# Antibody Fv variants against Halorubrum lacusprofundi FAD synthase

The target is FAD synthase (ribL) from Halorubrum lacusprofundi: MTRVVAQGTFDLLHPGHVHYLEDAATYGDELHAIVARRTNVTHKPAPILCAEQRRDMVAALTAVDEAHLGHPEDVFVPIQRLDPDVIVLGFDQHHDEADIAAALAERGIDCRVERASGRDPRYEDELLSSGDIVDRILKQRGSDCDGAREGQR

The starting Fv, numbered sequentially along its heavy (H:) and light (L:) chains: VH: EVQLVQSGAEVKKPGESLKISCKGSGYSFTTYWIGWVRQMPGKGLEWMGFIFPALSDTRYSPSFQGQVTISADKSISTAYLQWSSLKASDTAMYYCAKPWAMGDQYPFDYWGQGTLVTVSS VL: DIVMTQSPDSLAVSLGERATINCKSSKSILWSDKNKNYLAWYQQKPGQPPKLLIYWASTLESGVPDRFSGSGSGTDFTLTISSLQAEDVAVYYCQQYYRLPHTFGQGTKVEIK

Predicted structure:
Amino acid sequence: MTRVVAQGTFDLLHPGHVHYLEDAATYGDELHAIVARRTNVTHKPAPILCAEQRRDMVAALTAVDEAHLGHPEDVFVPIQRLDPDVIVLGFDQHHDEADIAAALAERGIDCRVERASGRDPRYEDELLSSGDIVDRILKQRGSDCDGAREGQR
Amino acid sequence: EVQLVQSGAEVKKPGESLKISCKGSGYSFTTYWIGWVRQMPGKGLEWMGFIFPALSDTRYSPSFQGQVTISADKSISTAYLQWSSLKASDTAMYYCAKPWAMGDQYPFDYWGQGTLVTVSS
Amino acid sequence: DIVMTQSPDSLAVSLGERATINCKSSKSILWSDKNKNYLAWYQQKPGQPPKLLIYWASTLESGVPDRFSGSGSGTDFTLTISSLQAEDVAVYYCQQYYRLPHTFGQGTKVEIK
């Protein structure tokens, strides 16, 4: 059995998340997803949804065998809990595979590090980021003082 | 030196509560799973469940889900097995045990000395 | 759940003779990519906790005498004591640690004939 780990914020789920997790699942027999805690999301806006809700939504995806909450302080603790064979980084995650592999080795985890492929848009108005979804919501459903009443239906 | 030291033998009546302990030393307590194994008199070993203390991640055998509570106190490197209402059928030896490595796919290489629980009516 | 079934339930063997214990799993516990079977053998002497003898089906734990050996793959496994000693009188358990729950076999009692 090959155990695979994927990690991310997984805030508002979109087809990019699904592709990432489906691609990660191809690396082994059992896919575990680690859902980052708000305290560990430092290089982008804080997630909209609480970690438990994000974990539950990810757990419902067909590609995911189990979803886990991250540790509030040490991102490697859930990886130690699982002792995976493969970690698959998201397509556009900034971490270098070699640096991640070295950090895992320092912690006694013998694990291959891979990177998922990206997902091209499949239709004209598709949103492939949580930020784009938030922007669309604010544009369509965000109130201003003068016009909010018409947009609420 | 890795050690798992369990609390002493218990004699109880049906319906009483009980919490037995297992203190781990000589290794990184919070980043290794620690498991509980039941052995009824004259019977074999039964895997009850285990806990990953750093995350309080607890997993139970289906046979024991809802029958016992497994917990840990990281500050004192101690795991617990707890009953809210003992039955005579809970009479058994209870072992704690530690896996060979980090992760949940390893056998137990260190065992506690056992805690004998006797529940008699 | 993966069911582990041992045979025989008890075994009487003369000192110095070979003892053989079988263990079968209801599903394969072989990780083919690493060629490892997630099977352990334990020895439990009267009044003592279990002791790990063998892991990954055939790897001896440190300090275990080499008269103990493990073999098999997939679903069929064997523990062999090549020359039974008096101190080997015990109950022997197999265990799979491939998937939760980590189930044990029912045990095999080994006695001197």

All structures and binding effects described here are computed, not measured.

## Step 1: H:Leu55 to Asp

With H:Leu55 to Asp, the binder is predicted to bind the target more avidly. The starting Fv has no reliable placement, whereas the variant sets this CDR-H2 aspartate against target helix residues Val77 and Arg81, forming a salt bridge with the latter. A carboxylate probably suits this cationic neighbour better than leucine does. The variant becomes the baseline.

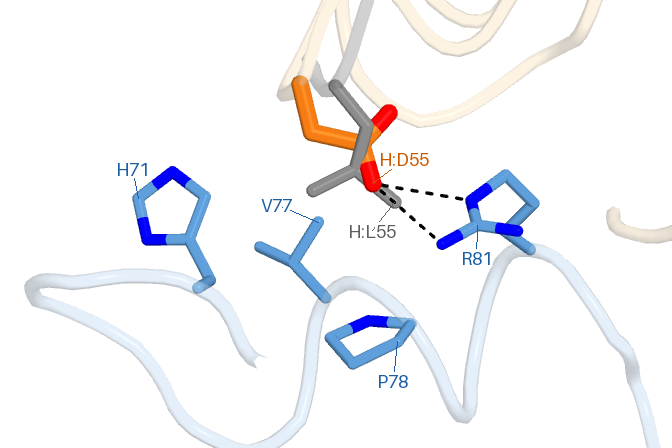
H:Leu55 to Asp, with the old side chain gray, the new one orange, and target His71, Val77, Pro78 and Arg81 blue. Throughout, dashed lines are the polar contacts of just the one model drawn; the text goes by what most predictions agree on, which may be fewer bonds.

## Step 2: H:Asp104 to Asn

The predicted affinity with H:Asp104 to Asn falls far below the baseline's. The CDR-H3 aspartate forms a salt bridge with Arg3 on a target strand. Asparagine has a similar shape but no charge, and the Fv can no longer be placed with confidence, suggesting that the charge matters. Aspartate stays.

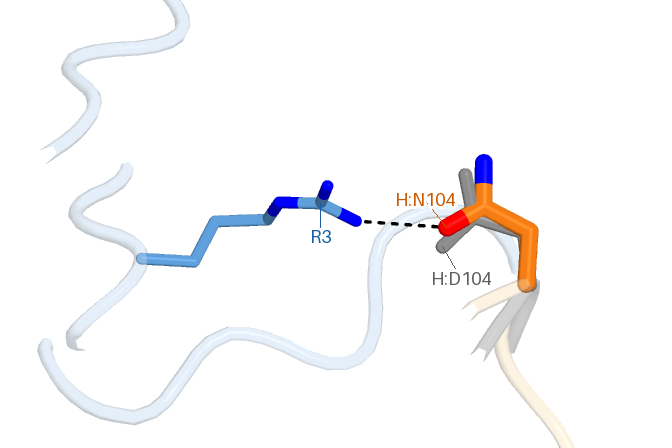
H:Asp104 to Asn, shown with target Arg3.

## Step 3: H:Gln105 to Arg

Between the baseline and the H:Gln105 to Arg variant, the better predicted binder is the variant, by far. In CDR-H3, glutamine only grazes target Met1 and Arg3. Arginine rests against both, hydrogen-bonds to the target backbone at Met1 and Asp83, and replaces L:Lys34 in a salt bridge with target Asp85. These gains apparently outweigh the nearby positive charge of target Arg3. The mutation is kept.

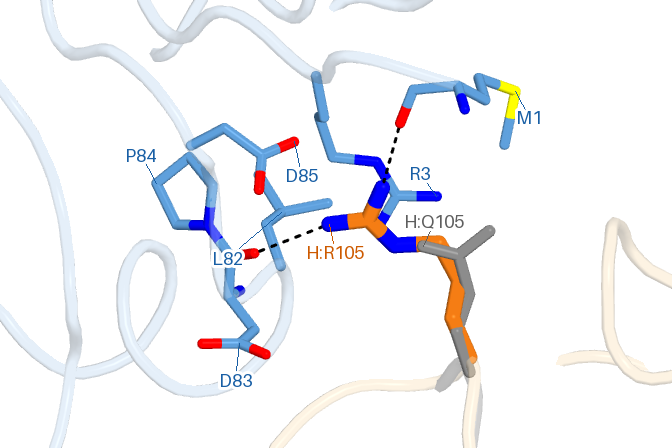
H:Gln105 to Arg, shown with target Met1, Arg3, Asp83 and Asp85.

## Step 4: H:Ala101 to Gln

With H:Ala101 to Gln, the binder is expected to bind much as before. The CDR-H3 alanine makes no lasting contact. Glutamine brushes target loop residue Asp83, and H:Tyr106 settles against the same residue, but these additions seem to offer little. Alanine remains in the baseline.

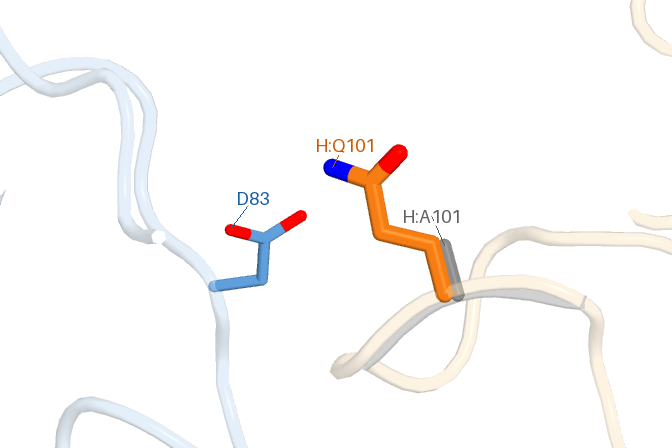
H:Ala101 to Gln, shown with target Asp83.

## Step 5: H:Phe52 to Trp

The modelled affinity conferred by H:Phe52 to Trp trails the baseline's by a wide margin. The CDR-H2 phenyl ring lies against target helix residues Gln80 and Arg81. Tryptophan leaves the complex without a dependable arrangement, perhaps because its larger ring fits poorly. Phenylalanine stays.

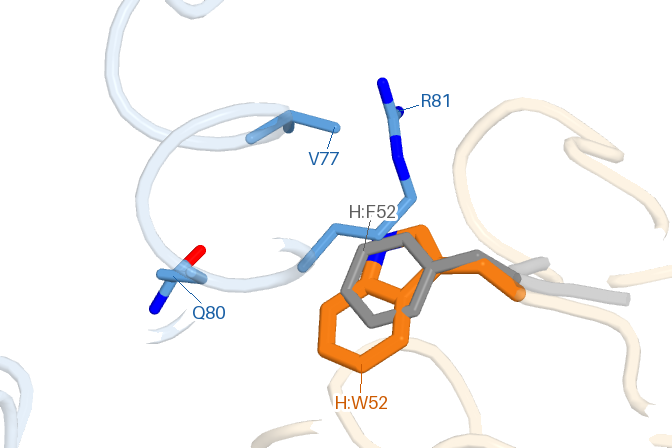
H:Phe52 to Trp, shown with target Val77, Gln80 and Arg81.

## Step 6: H:Asp104 to Trp

Of the baseline and the H:Asp104 to Trp variant, the baseline is much the better predicted binder. Tryptophan cannot form the salt bridge with target Arg3, and the binding mode becomes uncertain. Small and large neutral replacements both fare badly, pointing to lost charge as the shared cause. The mutation is dropped.

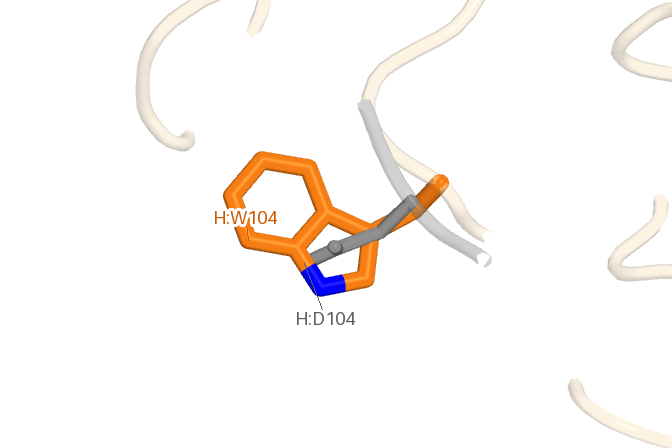
H:Asp104 to Trp, with the old binder overlaid on the new pose and no target residue near enough to draw.

## Step 7: H:Phe52 to Met

With H:Phe52 to Met, the binder is predicted to bind far less avidly. The ring that meets target Gln80 and Arg81 gives way to a flexible chain, and no convincing placement emerges. Hydrophobicity alone seems insufficient here, so phenylalanine is retained.

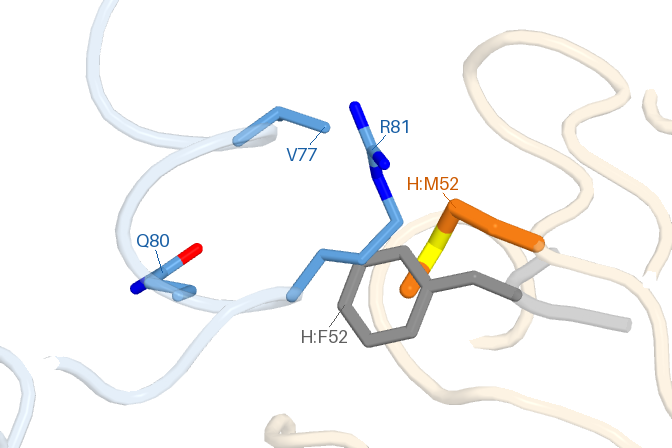
H:Phe52 to Met, shown with target Val77, Gln80 and Arg81.

## Step 8: H:Ala101 to Arg

The computed affinity conferred by H:Ala101 to Arg exceeds the baseline's. Where alanine has no steady partner, arginine forms a salt bridge with target Asp83, and H:Gly103 gains a backbone-to-backbone hydrogen bond with target Gln80. Since neutral glutamine makes little difference here, arginine's charge and reach probably account for the gain. It joins the baseline.

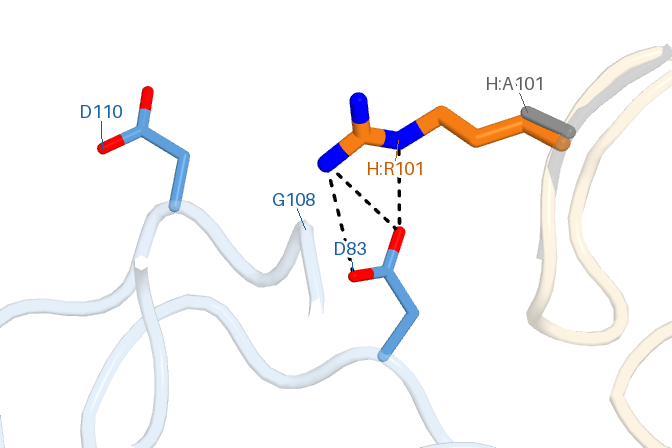
H:Ala101 to Arg, shown with target Asp83, Gly108 and Asp110.

## Step 9: H:Met102 to Trp

Neither the baseline nor the H:Met102 to Trp variant is clearly the better predicted binder. The CDR-H3 methionine contacts target Gln80, and tryptophan extends to target Asp83 and Gly108. H:Thr31 also meets target Gln80, and L:Tyr98 hydrogen-bonds to the backbone of target Met1. However, H:Trp33 loses its hydrogen bond to the backbone of target Arg81, and H:Phe52 leaves target Val77 and Gln80. Gains and losses appear to cancel, and the baseline is unchanged.

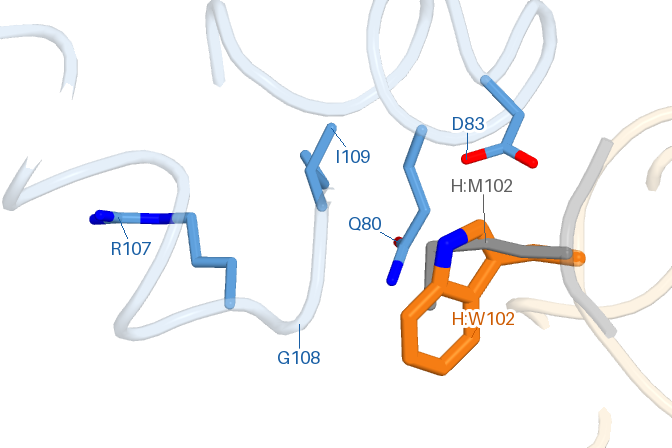
H:Met102 to Trp, shown with target Gln80, Asp83, Arg107, Gly108 and Ile109.

## Step 10: H:Met102 to Ala

With H:Met102 to Ala, the binder is expected to bind much more weakly. Methionine's packing against target Gln80 dwindles to glancing contact with target Gln80 and Arg81. H:Arg101 loses its salt bridge, H:Gly103 its hydrogen bond, and H:Phe52 its contact with target Val77, although the H:Ala54 backbone gains a hydrogen bond to target His71. Bulk here may brace the surrounding loop. The mutation is discarded.

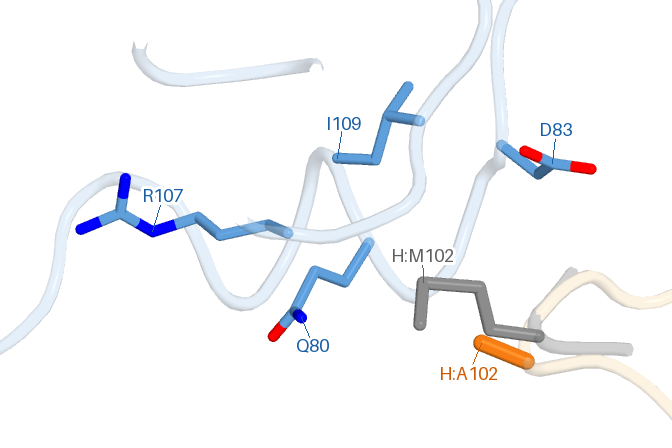
H:Met102 to Ala, shown with target Gln80, Asp83, Arg107 and Ile109.

## Step 11: L:Trp31 to Ile

The predicted affinity with L:Trp31 to Ile trails the baseline's. The CDR-L1 tryptophan covers target loop residues Met1, Thr2 and Asp85 and hydrogen-bonds to Thr2; the smaller isoleucine retains only Met1. L:Lys34 pairs with target Asp85 and H:Ala54 bonds to target His71, but the H:Arg101 salt bridge and H:Gly103 hydrogen bond disappear. The broad indole seems to fit this patch better, and it stays.

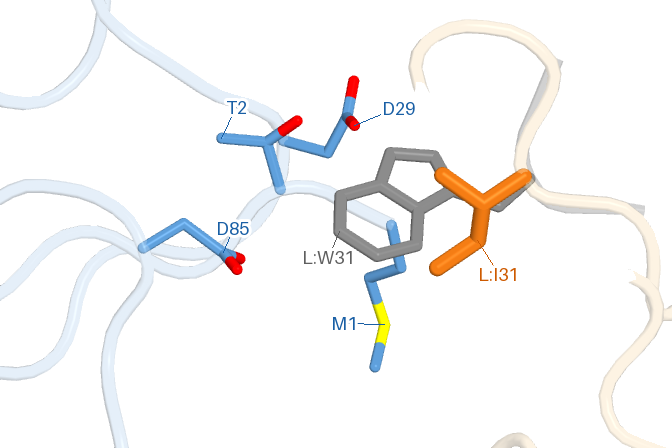
L:Trp31 to Ile, shown with target Met1, Thr2, Asp29 and Asp85.

## Step 12: H:Met102 to Phe

Between the baseline and the H:Met102 to Phe variant, the better modelled binder is the variant. Phenylalanine keeps the contact with target Gln80 and adds target Asp83, Gly108 and Ile109. Its ring appears to fill this space without the losses elsewhere that accompany tryptophan. The mutation is carried forward.

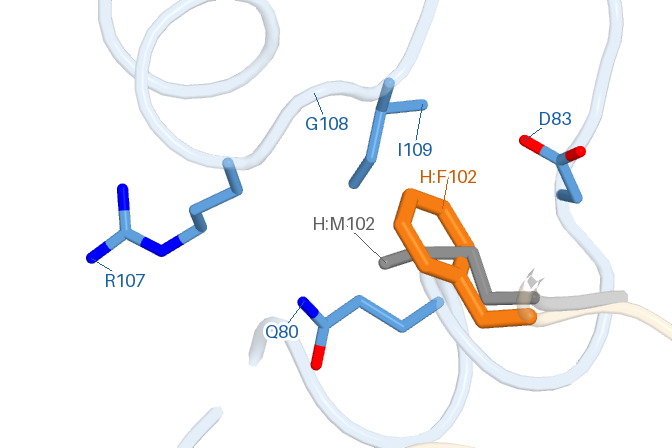
H:Met102 to Phe, shown with target Gln80, Asp83, Arg107, Gly108 and Ile109.

## Step 13: H:Arg101 to Phe

With H:Arg101 to Phe, the binder is predicted to hold the target far less tightly. In this baseline, arginine pairs with target Asp83 and hydrogen-bonds to the backbone of target Gly108; phenylalanine merely skims both. H:Arg105 gains packing against target Met1, but H:Phe102 loses target Gln80, Asp83 and Gly108. Arginine's polar contacts may therefore help seat its neighbour. Arginine stays.

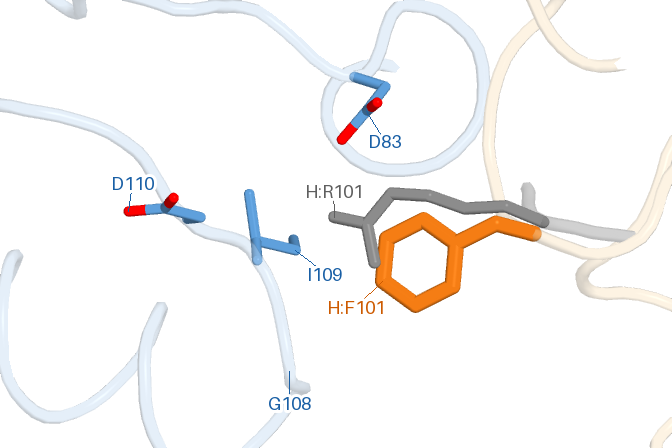
H:Arg101 to Phe, shown with target Asp83, Gly108, Ile109 and Asp110.

## Step 14: L:Trp31 to Tyr

The computed affinity with L:Trp31 to Tyr falls short of the baseline's. Tyrosine preserves the contacts with target Met1, Thr2 and Asp85 and adds a hydrogen bond to Asp85. L:Asp33 and L:Tyr98 gain hydrogen bonds to target Thr2 and Met1, respectively, and L:Lys34 forms a salt bridge with target Asp85. The contacts do not explain the decline. Tryptophan is retained.

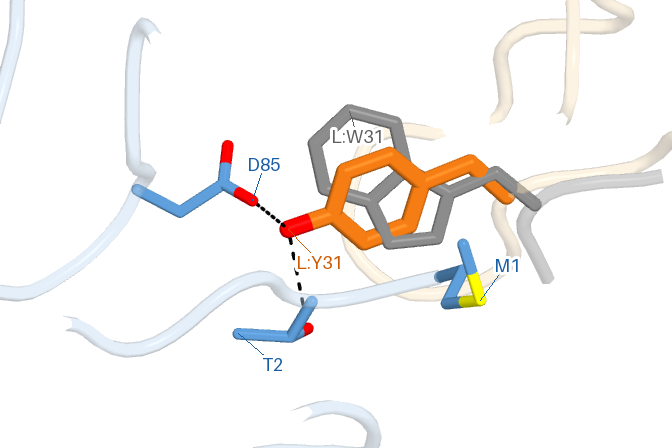
L:Trp31 to Tyr, shown with target Met1, Thr2 and Asp85.

## Step 15: H:Phe52 to Arg

Of the baseline and the H:Phe52 to Arg variant, the baseline is by far the stronger predicted binder. Phenylalanine rests on target Val77, Gln80 and Arg81, while the variant has no trustworthy placement. Repulsion from target Arg81 may contribute, but the tryptophan and methionine results suggest that the phenyl shape itself matters. The mutation is dropped.

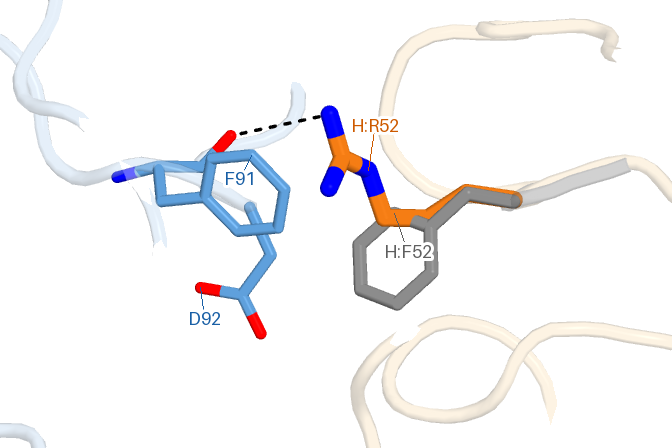
H:Phe52 to Arg, with the old binder overlaid on the new pose and target Phe91 and Asp92 drawn.

## Step 16: H:Arg59 to Tyr

With H:Arg59 to Tyr, the binder is expected to bind less avidly. The CDR-H2 arginine forms a salt bridge with target strand residue Glu66 while lying close to target Arg81. Tyrosine makes no persistent contact, so the bridge seems worth more than any relief from repulsion. Arginine stays.

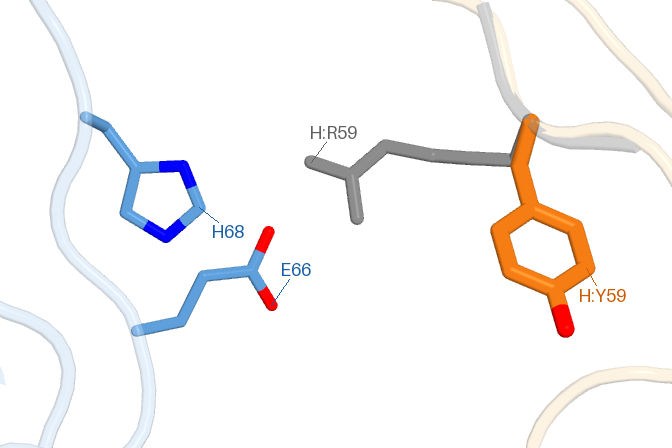
H:Arg59 to Tyr, shown with target Glu66 and His68.

## The resulting design and what the target favors

The best design overall combines H:Leu55 to Asp, H:Ala101 to Arg, H:Met102 to Phe and H:Gln105 to Arg. Its interface is modelled with confidence, and it is predicted to bind far better than the start.

Its sequence: VH: EVQLVQSGAEVKKPGESLKISCKGSGYSFTTYWIGWVRQMPGKGLEWMGFIFPADSDTRYSPSFQGQVTISADKSISTAYLQWSSLKASDTAMYYCAKPWRFGDRYPFDYWGQGTLVTVSS VL: DIVMTQSPDSLAVSLGERATINCKSSKSILWSDKNKNYLAWYQQKPGQPPKLLIYWASTLESGVPDRFSGSGSGTDFTLTISSLQAEDVAVYYCQQYYRLPHTFGQGTKVEIK

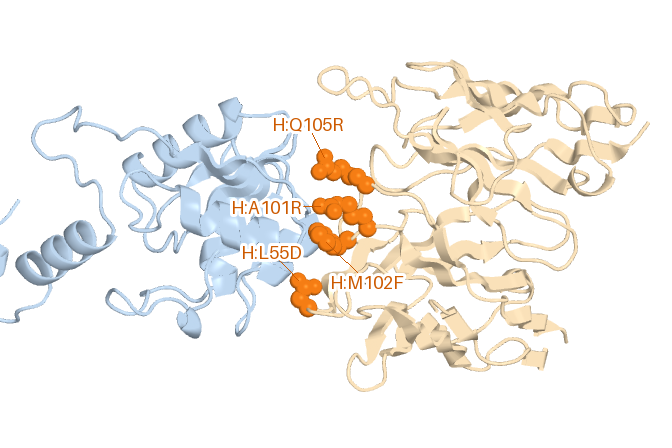
The final complex, with the target pale blue, the binder pale orange and side chains that differ from the start as orange spheres.

The predictions favor matching the target's charges one by one. Acidic side chains suit H:55 and H:104, opposite target Arg81 and Arg3. Arginines suit H:59, H:101 and H:105, opposite target Glu66, Asp83 and Asp85. H:Trp33 and H:Asp57 also engage target Arg81, although neither is varied here.

They also favor aromatic rings of particular sizes: phenylalanine at H:52 against the target helix, phenylalanine at H:102 between that helix and target Gly108 and Ile109, and tryptophan at L:31 over the target's N-terminus.

They weigh against neutral replacements at H:59, H:101 or H:104, against shrinking H:102 to alanine, and against replacing H:Phe52 or L:Trp31, even with a related ring. Extra contacts alone do not ensure better predicted binding, as tryptophan at H:102 and tyrosine at L:31 show.